Side-chain swaps in a minibinder against Cas2

The target is the CRISPR-associated endoribonuclease Cas2, and the binder is a helical protein of 65 residues.

Target sequence: MQTLVVYDIPSDKIRNRVAEACKDYGLDRIQWSAFLGELTHNRRGELALRLRRTLGREDGSIHIYPICDKDFGLRTEIGTLDPSRLARKGEGEGDTGEDPAAAGRA

Starting binder: SPDEEEARAAVRLAIRIMREHPDKRGELLEILREMAPAYKKGGVGSPEYKRTTEKIARLARKAAQ

Computed backbone of the complex, before any changes:
Amino acid sequence: MQTLVVYDIPSDKIRNRVAEACKDYGLDRIQWSAFLGELTHNRRGELALRLRRTLGREDGSIHIYPICDKDFGLRTEIGTLDPSRLARKGEGEGDTGEDPAAAGRA
Amino acid sequence: SPDEEEARAAVRLAIRIMREHPDKRGELLEILREMAPAYKKGGVGSPEYKRTTEKIARLARKAAQ
Repeated sequence: MQTLVVYDIPSDKIRNRVAEACKDYGLDRIQWSAFLGELTHNRRGELALRLRRTLGREDGSIHIYPICDKDFGLRTEIGTLDPSRLARKGEGEGDTGEDPAAAGRA
Repeated sequence: SPDEEEARAAVRLAIRIMREHPDKRGELLEILREMAPAYKKGGVGSPEYKRTTEKIARLARKAAQ
């Protein structure tokens, strides 16, 4: 499932560590404080734990948005069947899409 | 930087679209997927990136109709 990570962290050191964690999970930078990429449910949870630990008690905020694909979000079941049809499976794996050439320090 | 401020505003607008207009998430995701290669190519000030921020703004205006 595509995942958007957005953060606002005053400390340059902590902000850089957050960015490195996002890159380690295969997310691609879309601007100074935002990353986008495909994460499984488990990998997204692991990243969230790592980002919380990385921020620690420092000032800042980190938001993690799972984004449903339009096709999955529009899936409709007709009939008397399976309520689990409304559930999405975002499993693949935490793929690598890193190697960002624009890794100029923020 | 005005370009950084524009980029941040576009991401905030994208988050609002995701929350308030679930039916637009597919279109939004297509635009967001363009942002990473545009950023790699020339950063937030590049023409490619600015086109993505304008697409987000346009999508927001359509969603508000």

The site comprises the target's strand residues Q2, L4, V6, D28 to Q31, A34, L36 and Y65, and its loop residues W32 and I67 to D69. Nothing here is measured: structures and outcomes alike come from computation. Each round alters the template, the best design so far, and is compared with it.

Round 1. E4L/L32F changes binder E4 in helix 1, which rests against target W32, and binder L32 in helix 2, which grazes target I30, L36 and I67. Introduced into the template, the pair produces a large predicted loss in binding. No reliable pose emerges. Phenylalanine may be too bulky here, but neither swap is tested alone.

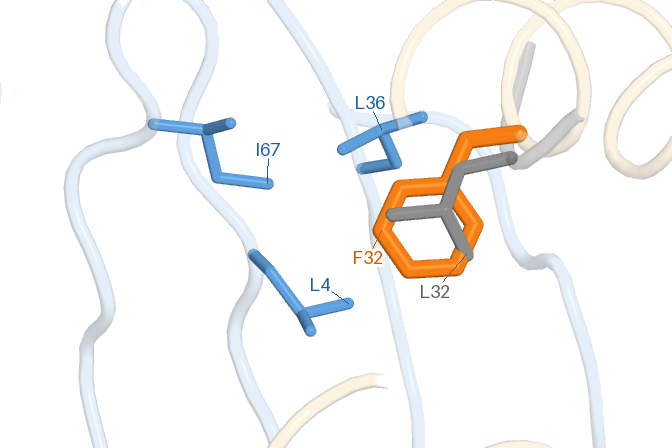
L32F overlaid on the template's pose near target L4, L36 and I67, with the old side chain gray, the new one orange and target residues blue. Each close-up shows one of several predicted models, with close polar atoms joined by dashes; a bond that most other predictions lack is treated as absent in the text.

Round 2. A7Q/V44E replaces binder A7 in helix 1, which brushes target Q31, and the binder's loop residue V44, which packs against it. Placed in the template, these swaps shift predicted binding unfavorably. Binder Q7 still only brushes target Q31, while E44 leaves it and skims target W32. Losing the valine's packing may be the cost, despite new contacts elsewhere with target Q2, L4 and V6.

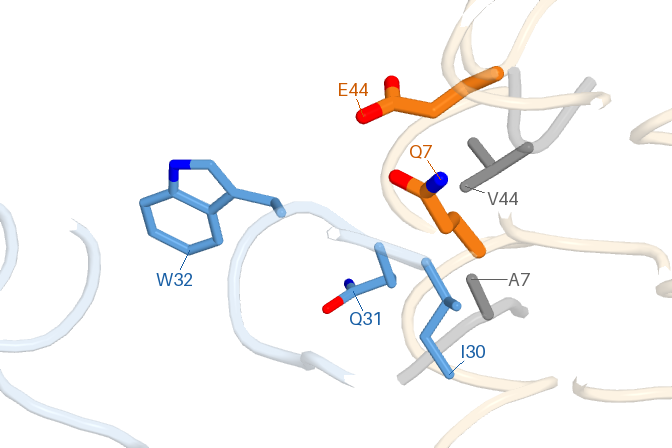
V44E and A7Q beside target I30, Q31 and W32.

Round 3. A36R/K40R alters two helix 2 residues: binder A36 lightly touches target D28, R29 and I30, and K40 has no lasting contact. The pair may render the binder far less potent than the template, by prediction. The complex has no dependable pose. Alanine to arginine is the more drastic change, though this round cannot separate the two.

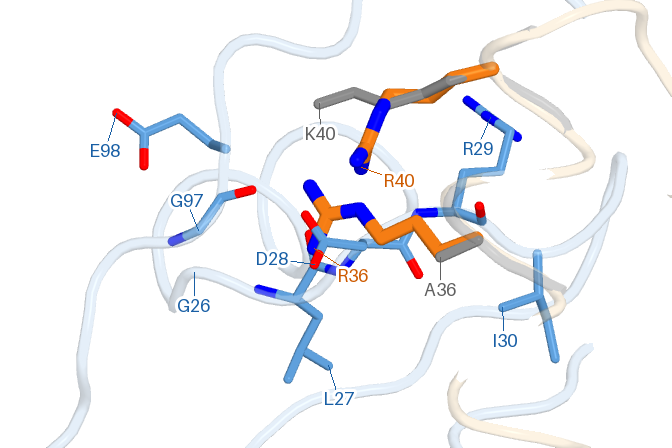
A36R and K40R overlaid on the template's pose near target D28, R29 and I30.

Round 4. A36R now comes alone, replacing the alanine that faces target D28 to I30. This variant is predicted to be a much weaker binder than the template. Again no pose is convincing, so A36R suffices for a loss like that of round 3. A long cationic side chain probably crowds the strand and may be repelled by target R29.

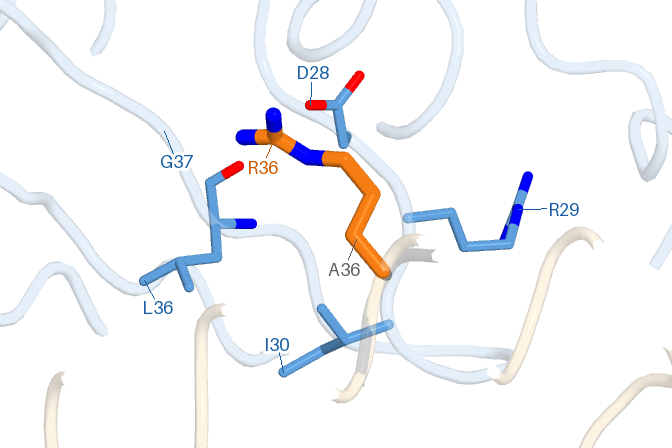
A36R overlaid on the template's pose near target D28, R29, I30 and L36.

Round 5. L29I/A36E changes the same alanine along with binder L29, which packs from helix 2 against target Q2 and I67. For this variant, the computed affinity declines steeply. No pose can be trusted. With both charges faring badly at binder position 36, limited room is a plausible common cause, although the β-branched isoleucine could also be responsible.

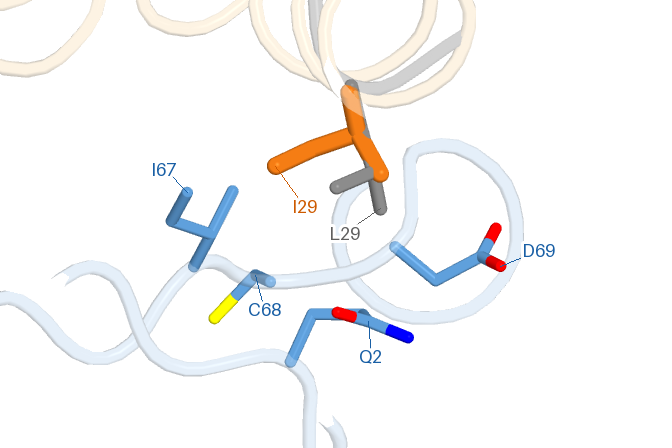
L29I overlaid on the template's pose near target Q2, I67, C68 and D69.

Round 6. R8Y puts an aromatic ring in helix 1, where binder R8 just reaches target Q31. What it produces is much weaker predicted binding. The variant finds no settled pose. So faint an original contact explains little, but a rigid ring may fit poorly where a flexible chain can bend away.

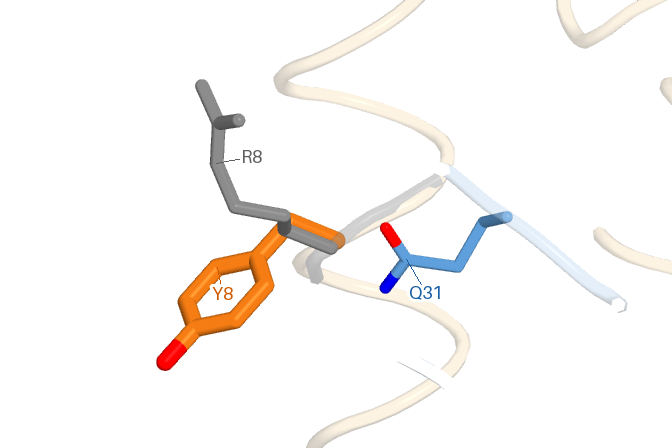
R8Y overlaid on the template's pose beside target Q31.

Round 7. V11N replaces a helix 1 valine that lies against target V6 and Q31. Introduced into the template, it produces a loss in modelled binding. The pose moves, and binder N11 keeps target Q31 but loses V6, which binder I15 now contacts. A polar amide is probably a poor partner for that nonpolar spot.

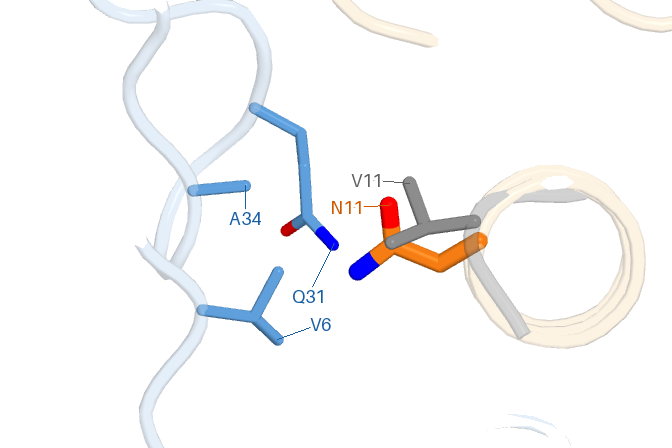
V11N near target V6, Q31 and A34, with the old binder overlaid on the new pose.

Round 8. R12Q removes a charge from helix 1, where binder R12 has no consistent target contact. Placed in the template, it shifts predicted binding favorably. The binder repositions, and its Q12 lightly touches target V6. That contact hardly explains the gain, though a shorter, neutral side chain may sit more easily beside a nonpolar patch. R12Q joins the template.

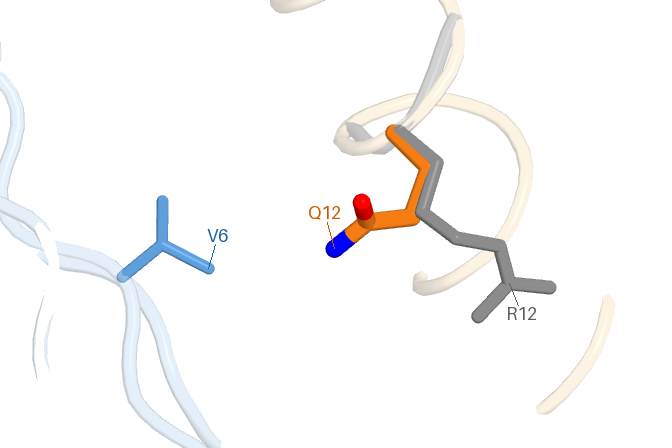
R12Q near target V6, with the old binder overlaid on the new pose.

Round 9. I15M changes a helix 1 isoleucine that now packs against target L4 and Y65. The swap is predicted to make the binder less potent than the template. Binder M15 keeps target Y65 but trades L4 for V6. Both side chains are hydrophobic, so isoleucine's compact, branched shape may be what suits this surface.

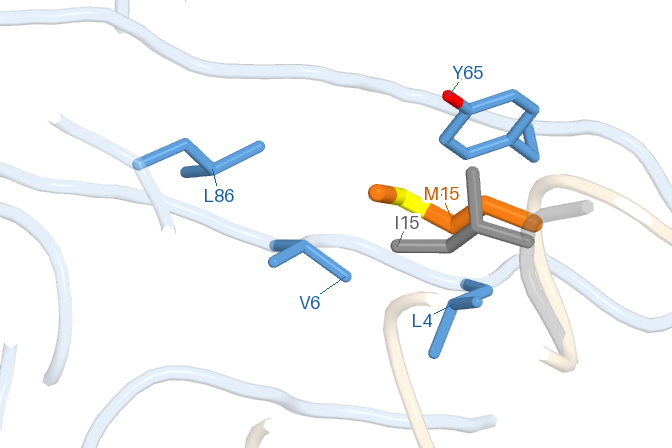
I15M among target L4, V6 and Y65.

Round 10. R8N shortens binder R8, which in this template grazes target Q31 and S33. The variant is about the same as the template in predicted binding. Binder N8 grazes only target Q31, and elsewhere binder R25 gains a hydrogen bond to the backbone of target C68. The arginine appears dispensable, but the template stays unchanged.

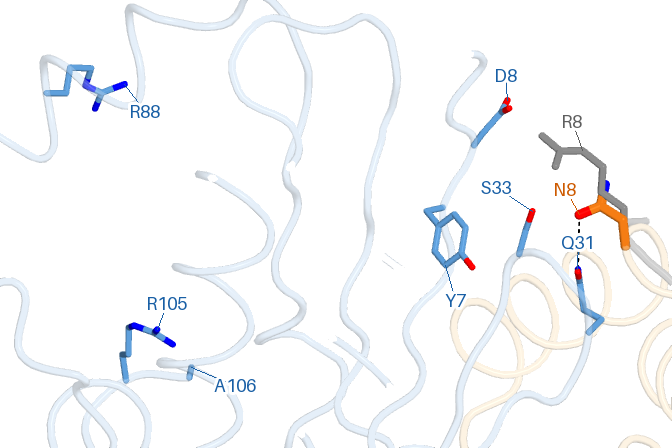
R8N near target Q31 and S33.

Round 11. E4N/D23N neutralizes two binder acids: E4, here lying against A102 in the target's C-terminal tail, and D23 in helix 2, which has no stable contact. For this variant, the predicted affinity falls sharply. No credible pose remains. The contacts do not explain why, although losing negative charge could matter near the target's many arginines.

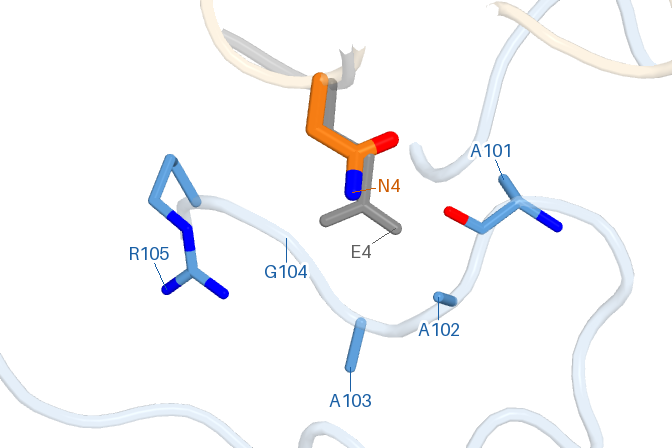
E4N overlaid on the template's pose near target A101 to R105.

Round 12. R8N/M18L again replaces binder R8, lightly touching target Q31 and S33, and also binder M18, which packs from helix 1 against target I67. What the pair produces is tighter predicted binding. Binder N8 skims target Q31, and L18 holds the contact with target I67. Since R8N alone was neutral, M18L probably drives the gain, perhaps because leucine gives up less flexibility on packing. Both swaps enter the template.

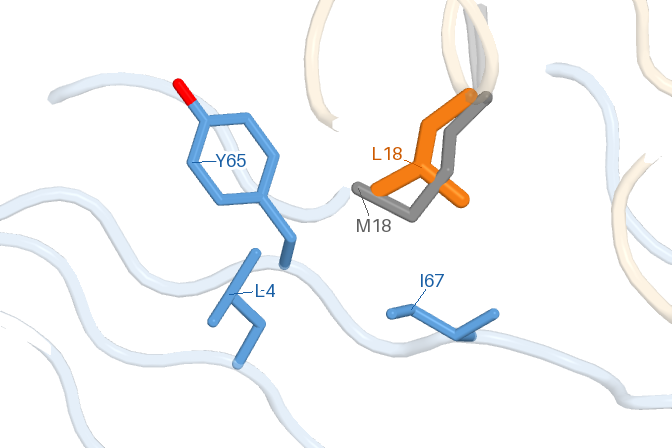
M18L beside target L4, Y65 and I67.

Round 13. L29R/Y39K puts positive charges at two helix 2 positions: binder L29 sits against target Q2 and I67, and Y39 covers target R29, I30 and Q31. Introduced into the template, the pair produces a large computed loss in binding. No pose is well defined. Either swap could spoil hydrophobic packing, and the lysine might also repel target R29.

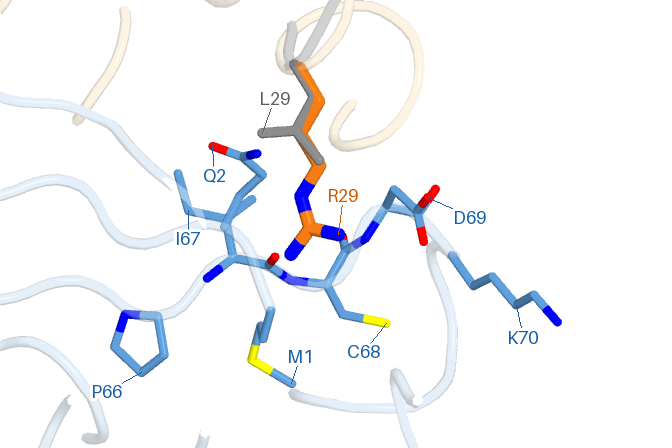
L29R overlaid on the template's pose near target Q2 and I67.

Round 14. K24Y/R33L removes two positive charges from helix 2, where binder K24 has no persistent contact and R33 brushes target Q2 and L36. Placed in the template, the pair shifts modelled binding favorably. The pose adjusts, and binder L33 packs against both target residues while Y24 remains without a steady partner. Binder V11 also gains target A34, and L18 gains target Y65. Leucine meeting leucine is a plausible reason, though neither swap is isolated. Both are carried forward.

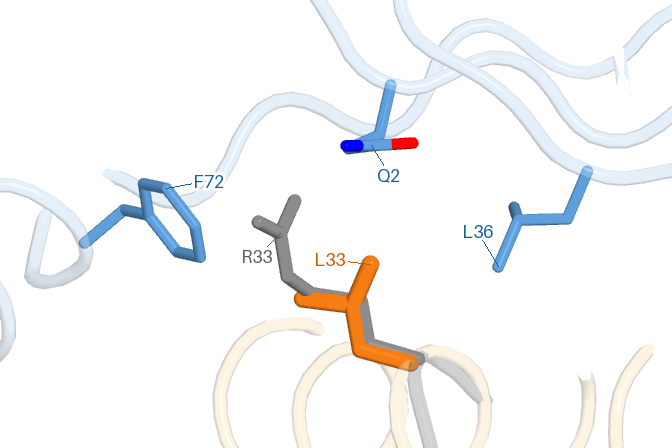
R33L near target Q2, L36 and F72, with the old binder overlaid on the new pose.

Round 15. I15V/L33E changes binder I15, now against target V6 and Y65, and binder L33, against target Q2 and L36. The pair is expected to leave the binder far less potent than the template. In a shifted pose, binder V15 keeps only target Y65, and E33 hydrogen-bonds to target Q2 but no longer packs against L36. The hydrogen bond apparently cannot repay the lost nonpolar contacts.

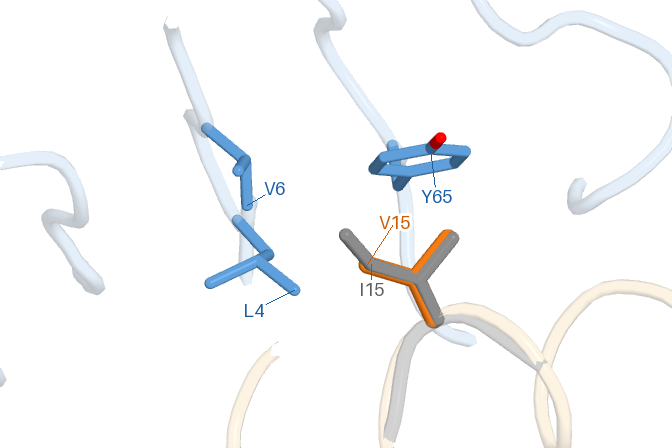
I15V near target L4, V6 and Y65, with the old binder overlaid on the new pose.

Round 16. E30D shortens a helix 2 acid that has no regular contact with the target. This variant is a much weaker binder than the template in the prediction. The pose moves, yet binder D30 has no steady contact either, so the contacts offer no explanation. Aspartate's lower helix propensity may unsettle the helix that carries binder L29 and L33.

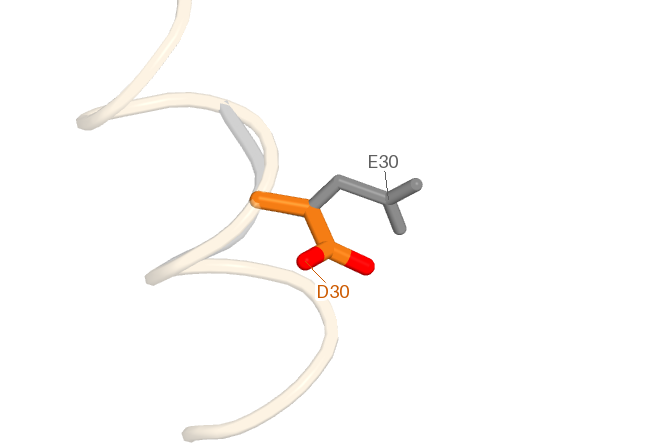
E30D with the old binder overlaid on the new pose, and no target residue near enough to draw.

Round 17. N8K/L18F changes binder N8, which grazes target Q31, and binder L18, which packs against target Y65 and I67. For this variant, the computed affinity drops substantially. Binder K8 still grazes target Q31, while F18 keeps target I67 and exchanges Y65 for F72. The pose shifts, binder V11 loses target V6, and binder R19 approaches the like-charged target R75. The larger ring may displace helix 1, though the lysine's share is unknown.

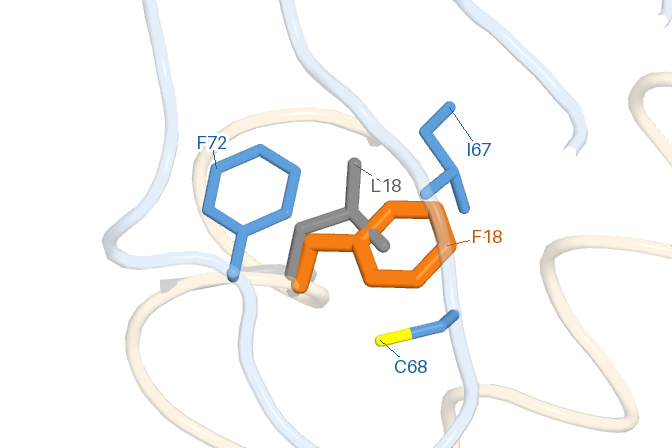
L18F near target I67, C68 and F72, with the old binder overlaid on the new pose.

The best design is the template from round 14, carrying R8N/R12Q/M18L/K24Y/R33L. It is predicted to bind far better than the starting design, with a confidently modelled interface.

Final binder: SPDEEEANAAVQLAIRILREHPDYRGELLEILLEMAPAYKKGGVGSPEYKRTTEKIARLARKAAQ

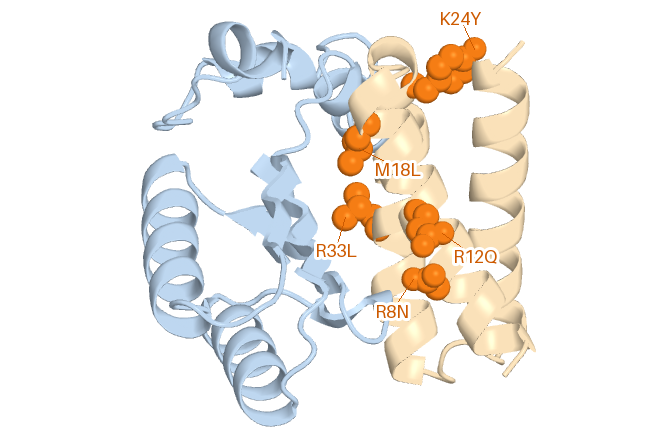
The whole final complex, with the target pale blue, the binder pale orange and side chains that differ from the start as orange spheres.

For this target, the predictions favor a nonpolar face of medium-sized aliphatic side chains. In helix 1, binder V11 covers target V6, Q31 and A34, binder I15 covers target V6 and Y65, and binder L18 covers target Y65 and I67, while binder E4 rests on target W32. In helix 2, binder L29 and L33 share target Q2 and reach target I67 and L36, respectively. Target I30 is held by binder M35, by binder Y39, which also spans target R29 and Q31, and by binder Y49 of helix 3, which adds a hydrogen bond to its backbone.

Around that face, the predictions favor glutamine over arginine at binder position 12, a small residue at 36 and glutamate at 30, and they tolerate asparagine at 8. They disfavor tyrosine at 8, asparagine at 11, methionine at 15, aspartate at 30 and arginine at 36. On the weaker evidence of paired swaps, they also argue against replacing E4, placing aromatic rings at 18 or 32, and putting charges at 29, 33, 39 or 44.